# Reshaping an antibody Fv against a Lacticaseibacillus XRE family regulator

A tryptophan on one helix of the target, an XRE family transcriptional regulator from Lacticaseibacillus, touches both chains of the starting antibody. All structures and outcomes here are computed predictions, judged at the binding interface rather than measured.

Target sequence: MIDAAPKMILLRGLQMDNYDKARKVLQSMALSKIAQETGISIGQIWHYRDRYEGIQKAPPAYVERIASLYRKKRV

Starting antibody: VH: EVQLVESGGGLVQPGGSLRLSCAASGYTFSLSSIHWVRQAPGKGLEWVARVEIGDGSTSYNQKFKGRFTLSVDNSKNTAYLQMNSLRAEDTAVYYCARVDIDWWGQGTLVTVSS VL: DIQMTQSPSSLSASVGDRVTITCRSSQSLQDSNGDSLLHWYQQKPGKAPKLLIYTASHLLSGVPSRFSGSGSGTDFTLTISSLQPEDFATYFCSQEYGDPYTFGQGTKVEIK

Co-folded model of the target and the binder:
């Protein structure tokens, strides 16, 4: 059972990257545009911006959809 | 923490020009937008304009079209409001606000007077 | 443009009073998901406005629970259940449903 540590590190890195990207999008991008692009209600998007821990409780698919917007806005 | 700092206000004669600056920090400026909102002394709030930083698109309150122009310097995380052909009724505190108008700067006073 | 009408323009109240401010829009602010794009701001003299309530009824974190918002579509209400000394300010509603964004004329809450 020697390989558990590398797998745990990899999983933590992947989760932190998507949550970090989603938080940057939530703190920066127009919430109406996030709602339009993700299909998530704007009221829910406001909740995710408002609190650090809001996005941590979001469905993983929502986190992934929000995080994907981080890359698309470089001209 | 989010910060917006306006500058460039001052006293100007009618017909003159000023350029206001809004320096932003604490979030990803290039994904976002900047709004300008003004408030004449003792009066309410009036939305002036918005620039979407990522694609450069702008929206102006038609009341100001042709006199006010937005621009952006992404390397400095700064938006500018160029105000031309100023009139006495343009006297106000000018605020910048970030996306969704959820965070405001401290404001900069523009006084247009002979 | 979407017109935003607040009532009253000013009021006088004592600490502990219940205060109610209304905001009416000239057209519905409700989007296809049922969210009303109406916000409430507080402004103290010499300061920038501060967001209190987003999408009609949701308190921004850190805003005291004595503040509440209600309404949908065209008719909205801000309530302060028990007025405190720090609540004497001017309150604005705003719509971000359509350009140009517009504000109510404001309601000044003064000490009686």

Numbering is sequential along each chain. Antibody residues are marked heavy or light, and the rest are the target's.

Target W46 initially contacts heavy D100 and D102 and light H39, L51 and Y54. Those heavy aspartates also form salt bridges with target R49. CDR-H1 lies against target S28, and CDR-L1 against target I42.

## Heavy V99N + light L60W

The modelled interface improves, and this variant becomes the current lead. In CDR-H3, heavy N99 keeps valine's contact with target A30 and adds hydrogen bonds to the S28 and A30 backbone, which a hydrocarbon side chain cannot make. In CDR-L2, light W60 rests on target W46, whereas leucine touched D50. The pose shifts, and either replacement could be responsible.

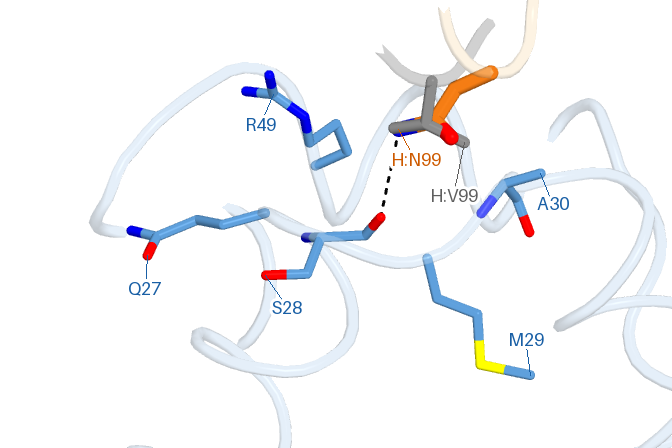
Heavy V99N, with the old side chain gray, the new one orange, and target Q27, S28, M29, A30 and R49 blue. Throughout, dashed lines are the polar contacts of just the one model drawn; a bond that most other predictions lack is treated as absent in the text.

## Heavy N99H + light S32V

This pair is predicted to bind much more weakly. Heavy H99 loses asparagine's hydrogen bonds and only grazes target Q27 and R49. Light residue 32 hardly meets target S41 in either form, so the histidine is the likelier cause.

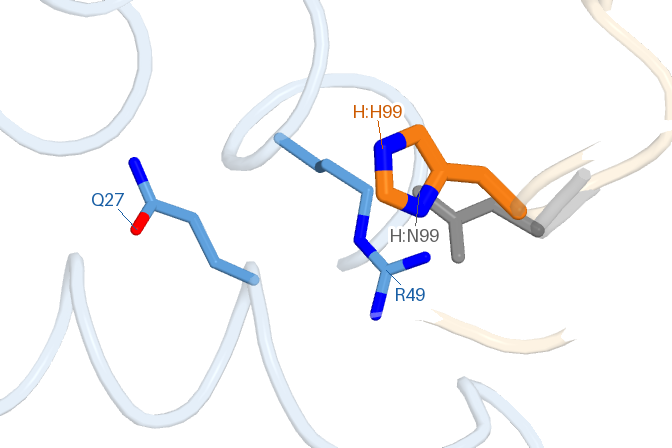
Heavy N99H near target Q27 and R49, with the old binder laid onto the new pose.

## Heavy N99F + heavy D102E

The calculation disfavors this variant. Heavy F99 spreads across target Q27 through A30, but its ring cannot replace the amide's hydrogen bonds. Heavy E102 keeps the salt bridge to target R49 and touches W46. Extra packing apparently fails to repay the lost polar contacts.

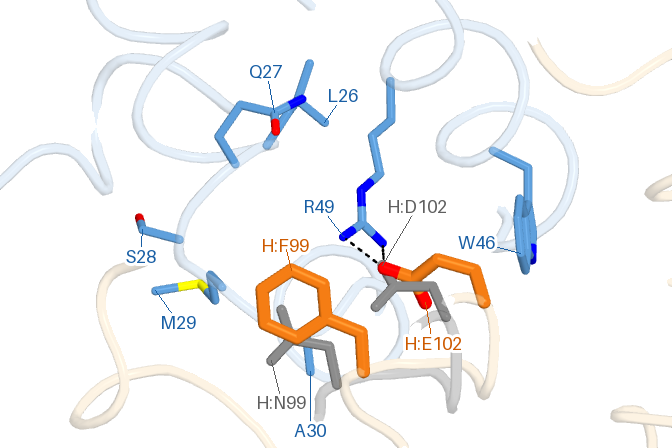
Heavy N99F + D102E with target L26 through A30, W46 and R49.

## Heavy G54Q + heavy D100I

The modelled interface deteriorates sharply, leaving no reliable pose. Heavy G54, in CDR-H2, had no consistent contact, while heavy D100 hydrogen-bonded to the backbone of target L31. Isoleucine's side chain cannot do that, which may explain the loss.

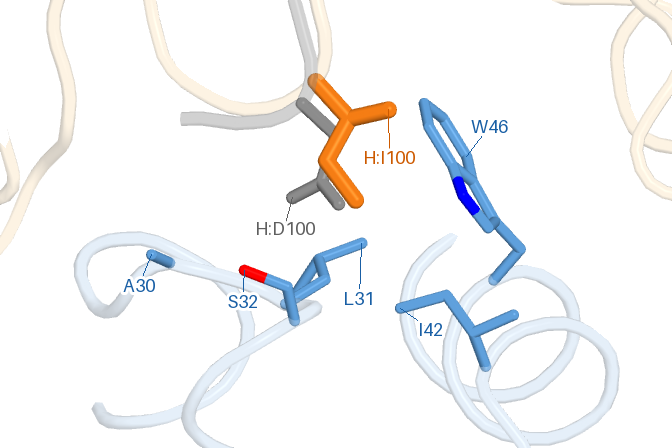
Heavy D100I with target A30, L31, S32, I42 and W46.

## Heavy D100E + heavy D102K

These replacements are predicted to destabilize the complex. Heavy E100 preserves the bond to target L31 and reaches R49 for a salt bridge. Heavy K102, however, gives up aspartate's bridge and finds no lasting partner. A positive charge is plausibly unwelcome so near the target's arginine.

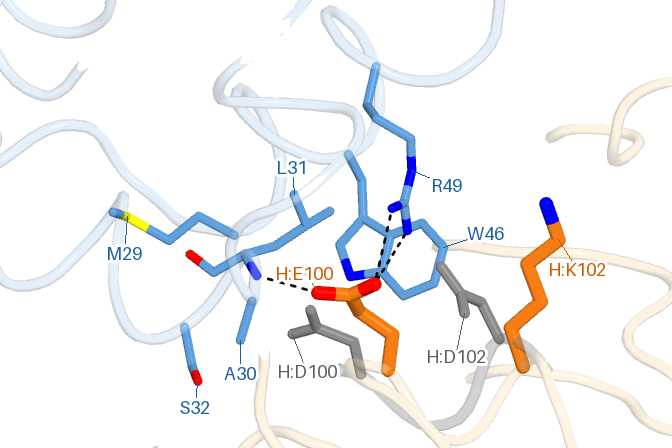
Heavy D100E + D102K with target M29 through S32, W46 and R49.

## Heavy D100Y + heavy D102A

This variant is strongly disfavored by the calculation and cannot be placed with confidence. It removes the carboxylates that bonded to the target L31 backbone and paired with R49, suggesting that CDR-H3 needs acidic character here.

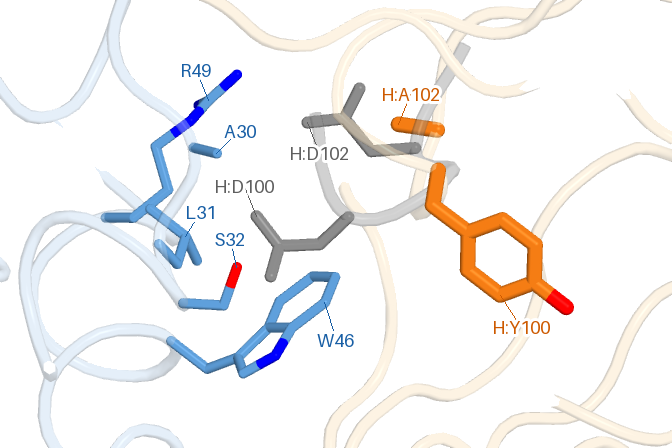
Heavy D100Y + D102A laid onto the earlier pose, beside target L31, W46 and R49.

## Heavy N99I + light Y101N

Binding is predicted to be weaker. Heavy I99 makes no dependable contact where asparagine held the backbone of target S28 and A30. Light residue 101, in CDR-L3, has no stable target contact before or after, so suspicion falls mainly on the missing heavy-chain amide.

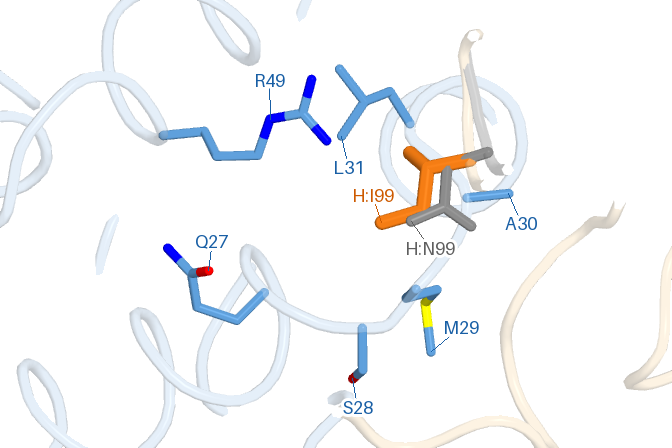
Heavy N99I with target Q27 through L31 and R49.

## Heavy D102Q + light N33H

The modelled interface deteriorates. Neutral heavy Q102 touches target W46 but loses the salt bridge to R49. Light H33, in CDR-L1, adds a hydrogen bond to target Q44, which asparagine merely touched. That gain seems too small to offset the losses, which include a bond from heavy T28 to target S28.

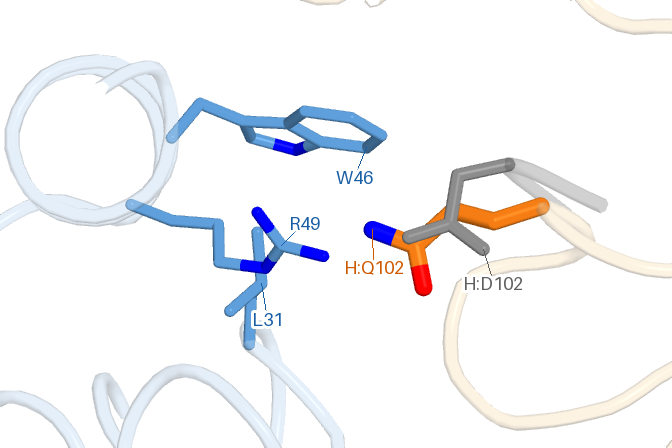
Heavy D102Q with target L31, W46 and R49.

## Heavy L31I + light H39L

This pair is predicted to destabilize the complex. Heavy I31 keeps leucine's contact with target M29 and adds S28, while light L39 lies against target W46 as histidine did. The contacts do not explain the decline.

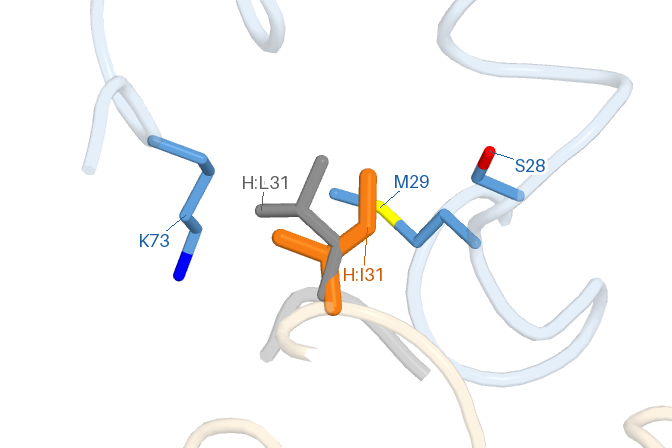
Heavy L31I with target S28, M29 and K73.

## Heavy E52R + heavy N99D

The calculation strongly disfavors this variant and yields no trustworthy pose. Aspartate resembles asparagine in shape but cannot donate a hydrogen bond to a backbone carbonyl. Heavy E52 only brushed target A30, though reversing its charge near target K33 could also hurt.

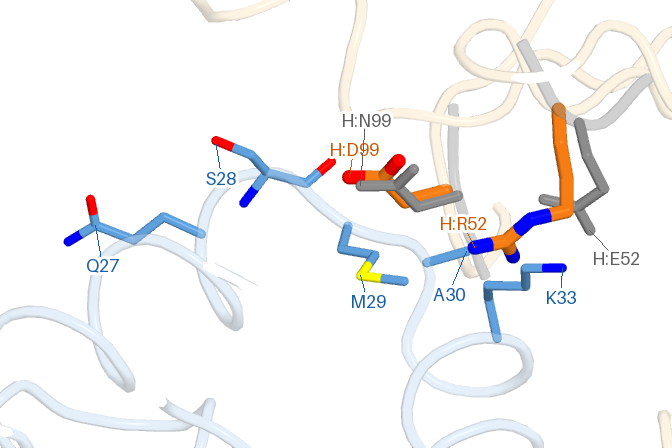
Heavy E52R + N99D laid onto the earlier pose, beside target Q27 through A30 and K33.

## Heavy S30R + heavy I101L

This variant is predicted to bind much more tightly and becomes the current lead. Where serine had no regular partner, the long side chain of heavy R30 reaches from CDR-H1 to lie along target R71, K72 and K73, hydrogen-bonding to the R71 backbone. Reach and backbone bonding seem to outweigh the surrounding positive charge.

Heavy residue 101 has no persistent contact in either form, though an indirect effect is possible. The pose shifts, bringing heavy L31 against target V25 and Y70.

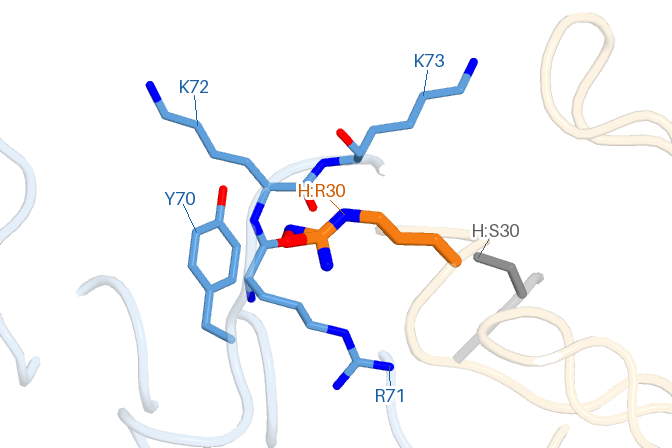
Heavy S30R with target Y70, R71, K72 and K73.

## Heavy Y27F + heavy T28S

The modelled interface deteriorates greatly. Heavy F27 loses tyrosine's contact with target S28, and heavy S28 loses the backbone hydrogen bond that threonine made there. The pose moves, and heavy L31 leaves target V25 and Y70. Removing just a hydroxyl and a methyl appears enough to unseat CDR-H1.

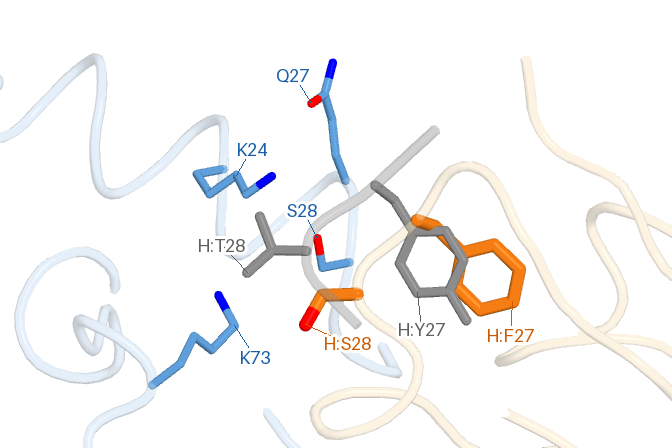
Heavy Y27F + T28S with target K24, Q27, S28 and K73.

## Heavy R30S + heavy N99V

Restoring these starting residues is predicted to destabilize the complex severely, and no credible pose emerges. Serine is probably too short to reach target R71, and valine lacks the amide that bonded to target S28. Their separate costs are unknown.

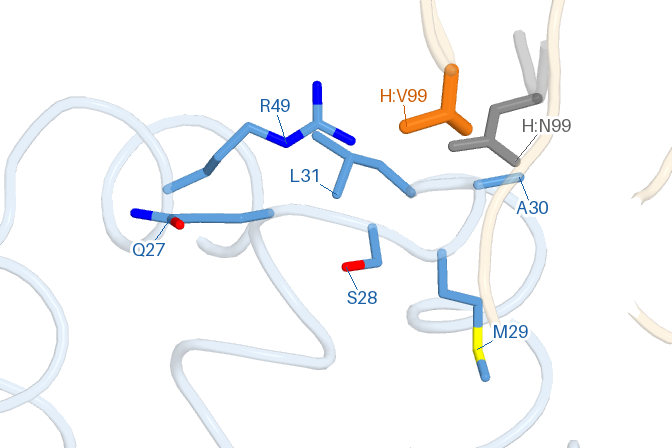
Heavy N99V with target Q27 through L31 and R49.

## Heavy T28I + light H58R

The calculation favors this variant, making it the current lead. Heavy I28 retains the bond to target S28, which uses backbone, and its larger, nonpolar side chain adds contacts with target K24 and Y70. In CDR-L2, light R58 keeps histidine's contact with target W46 and extends to G43. Both add packing, so neither earns sole credit.

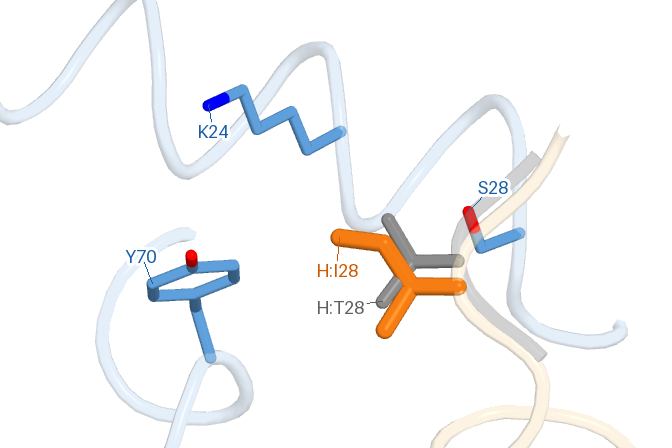
Heavy T28I with target K24, S28 and Y70.

## Heavy L31M + heavy N99H

This pair is predicted to bind far more weakly. Heavy M31 still meets target V25, S28 and M29 but loses Y70. Heavy H99 stays in contact without asparagine's bond to the target S28 backbone, and neighboring heavy D100 loses its bonds to target S32. The bulkier ring may disturb this polar network.

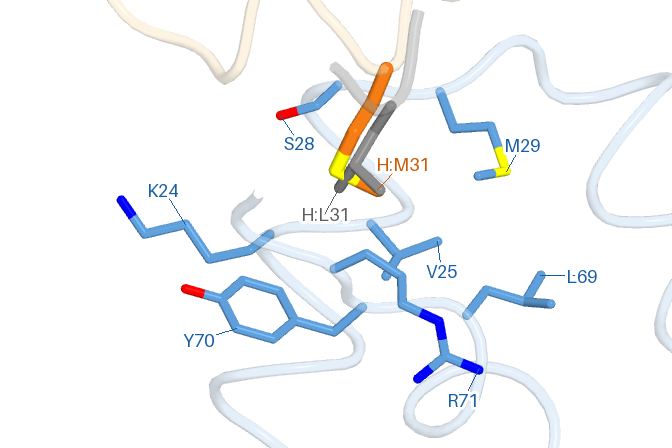
Heavy L31M with target residues including V25, S28, M29 and Y70.

## Heavy R98Y + light W60M

The modelled interface deteriorates drastically, and the pose becomes uncertain. Heavy R98 bonded to the backbone of target Q27 despite sitting near the like-charged R49, while light W60 covered target L31, W46 and R49. Losing that bond and the broad indole surface probably outweighs any relief of repulsion.

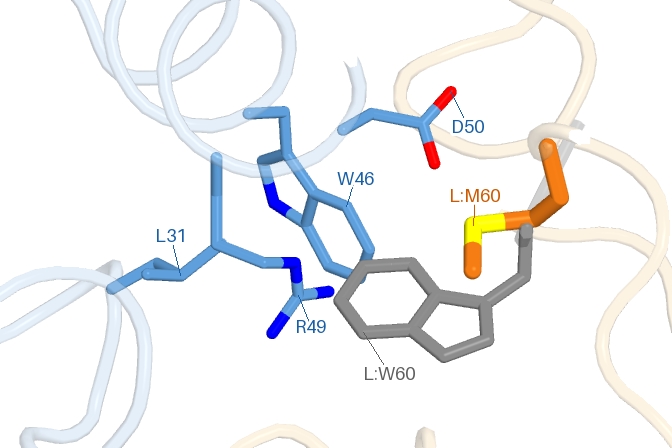
Light W60M with target L31, W46, R49 and D50.

## Heavy S32T + heavy D100F

This variant is heavily disfavored by the calculation, with no dependable placement. Heavy S32 only skimmed target S28, but heavy D100 bonded to the backbone of target L31 and S32 and to the latter's side chain. Phenylalanine offers no substitute for those bonds and is the likelier problem.

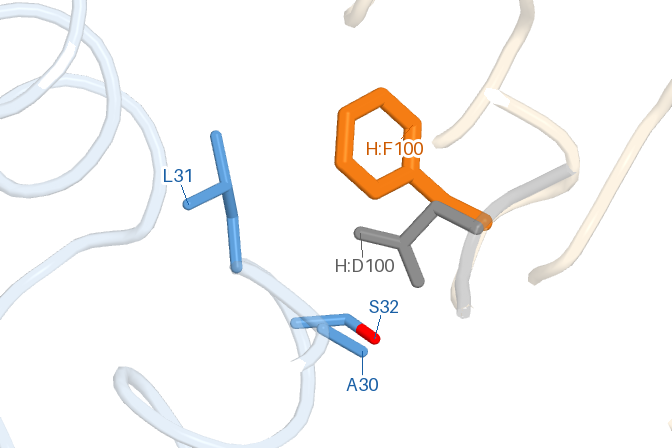
Heavy D100F laid onto the earlier pose, beside target A30, L31 and S32.

## Heavy N99F + light N33S

Much weaker binding is predicted, without a convincing pose. Heavy F99 lacks the amide that held the target S28 backbone, and light S33 shortens a side chain that rested on target S41. The result fits a preference for asparagine at heavy 99, although both replacements may contribute.

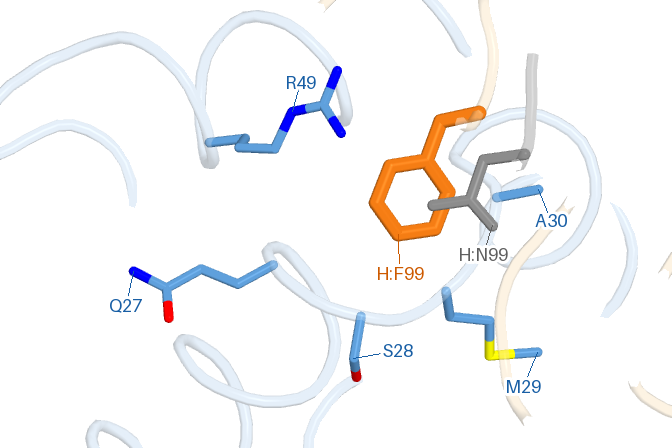
Heavy N99F with target Q27 through A30 and R49.

## What this target wants from a binder

The best design carries heavy T28I + S30R + V99N + I101L and light H58R + L60W. Its interface is modelled with confidence, and it is predicted to bind much more tightly than the starting antibody.

Final antibody: VH: EVQLVESGGGLVQPGGSLRLSCAASGYIFRLSSIHWVRQAPGKGLEWVARVEIGDGSTSYNQKFKGRFTLSVDNSKNTAYLQMNSLRAEDTAVYYCARNDLDWWGQGTLVTVSS VL: DIQMTQSPSSLSASVGDRVTITCRSSQSLQDSNGDSLLHWYQQKPGKAPKLLIYTASRLWSGVPSRFSGSGSGTDFTLTISSLQPEDFATYFCSQEYGDPYTFGQGTKVEIK

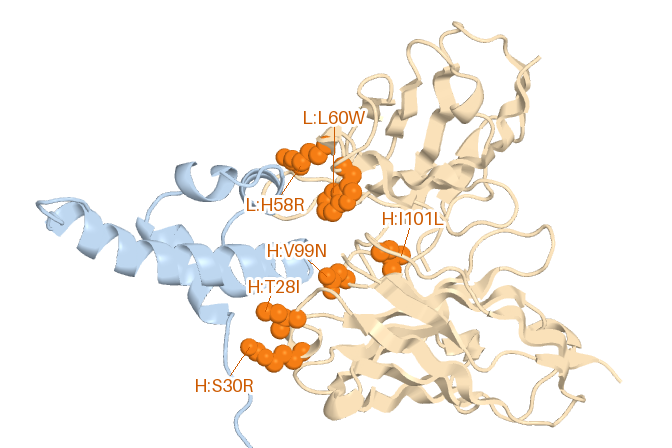
The final complex, with the target pale blue, the binder pale orange and side chains that differ from the start as orange spheres.

The predictions favor a polar CDR-H3 that hydrogen-bonds to the target backbone between Q27 and S32: arginine at heavy 98, asparagine at heavy 99 and aspartate at heavy 100. In CDR-H1 they favor tyrosine at heavy 27, branched nonpolar side chains at heavy 28 and 31 against target Y70, and a long donor, arginine, at heavy 30 to reach the target R71 backbone.

On the light chain, they favor broad packing around target W46 and I42. Aromatic light Y54 and W60 and the long light R58 cover the tryptophan, while light D35, L37 and T55 meet the isoleucine.

The predictions disfavor variants that put rings or nonpolar side chains at heavy 99 or 100, remove the negative charge at heavy 102, or trim heavy 27 and 28 together. Even close substitutes such as heavy N99D deserve caution. Because every variant changes a pair of residues, these preferences for individual positions remain inferences.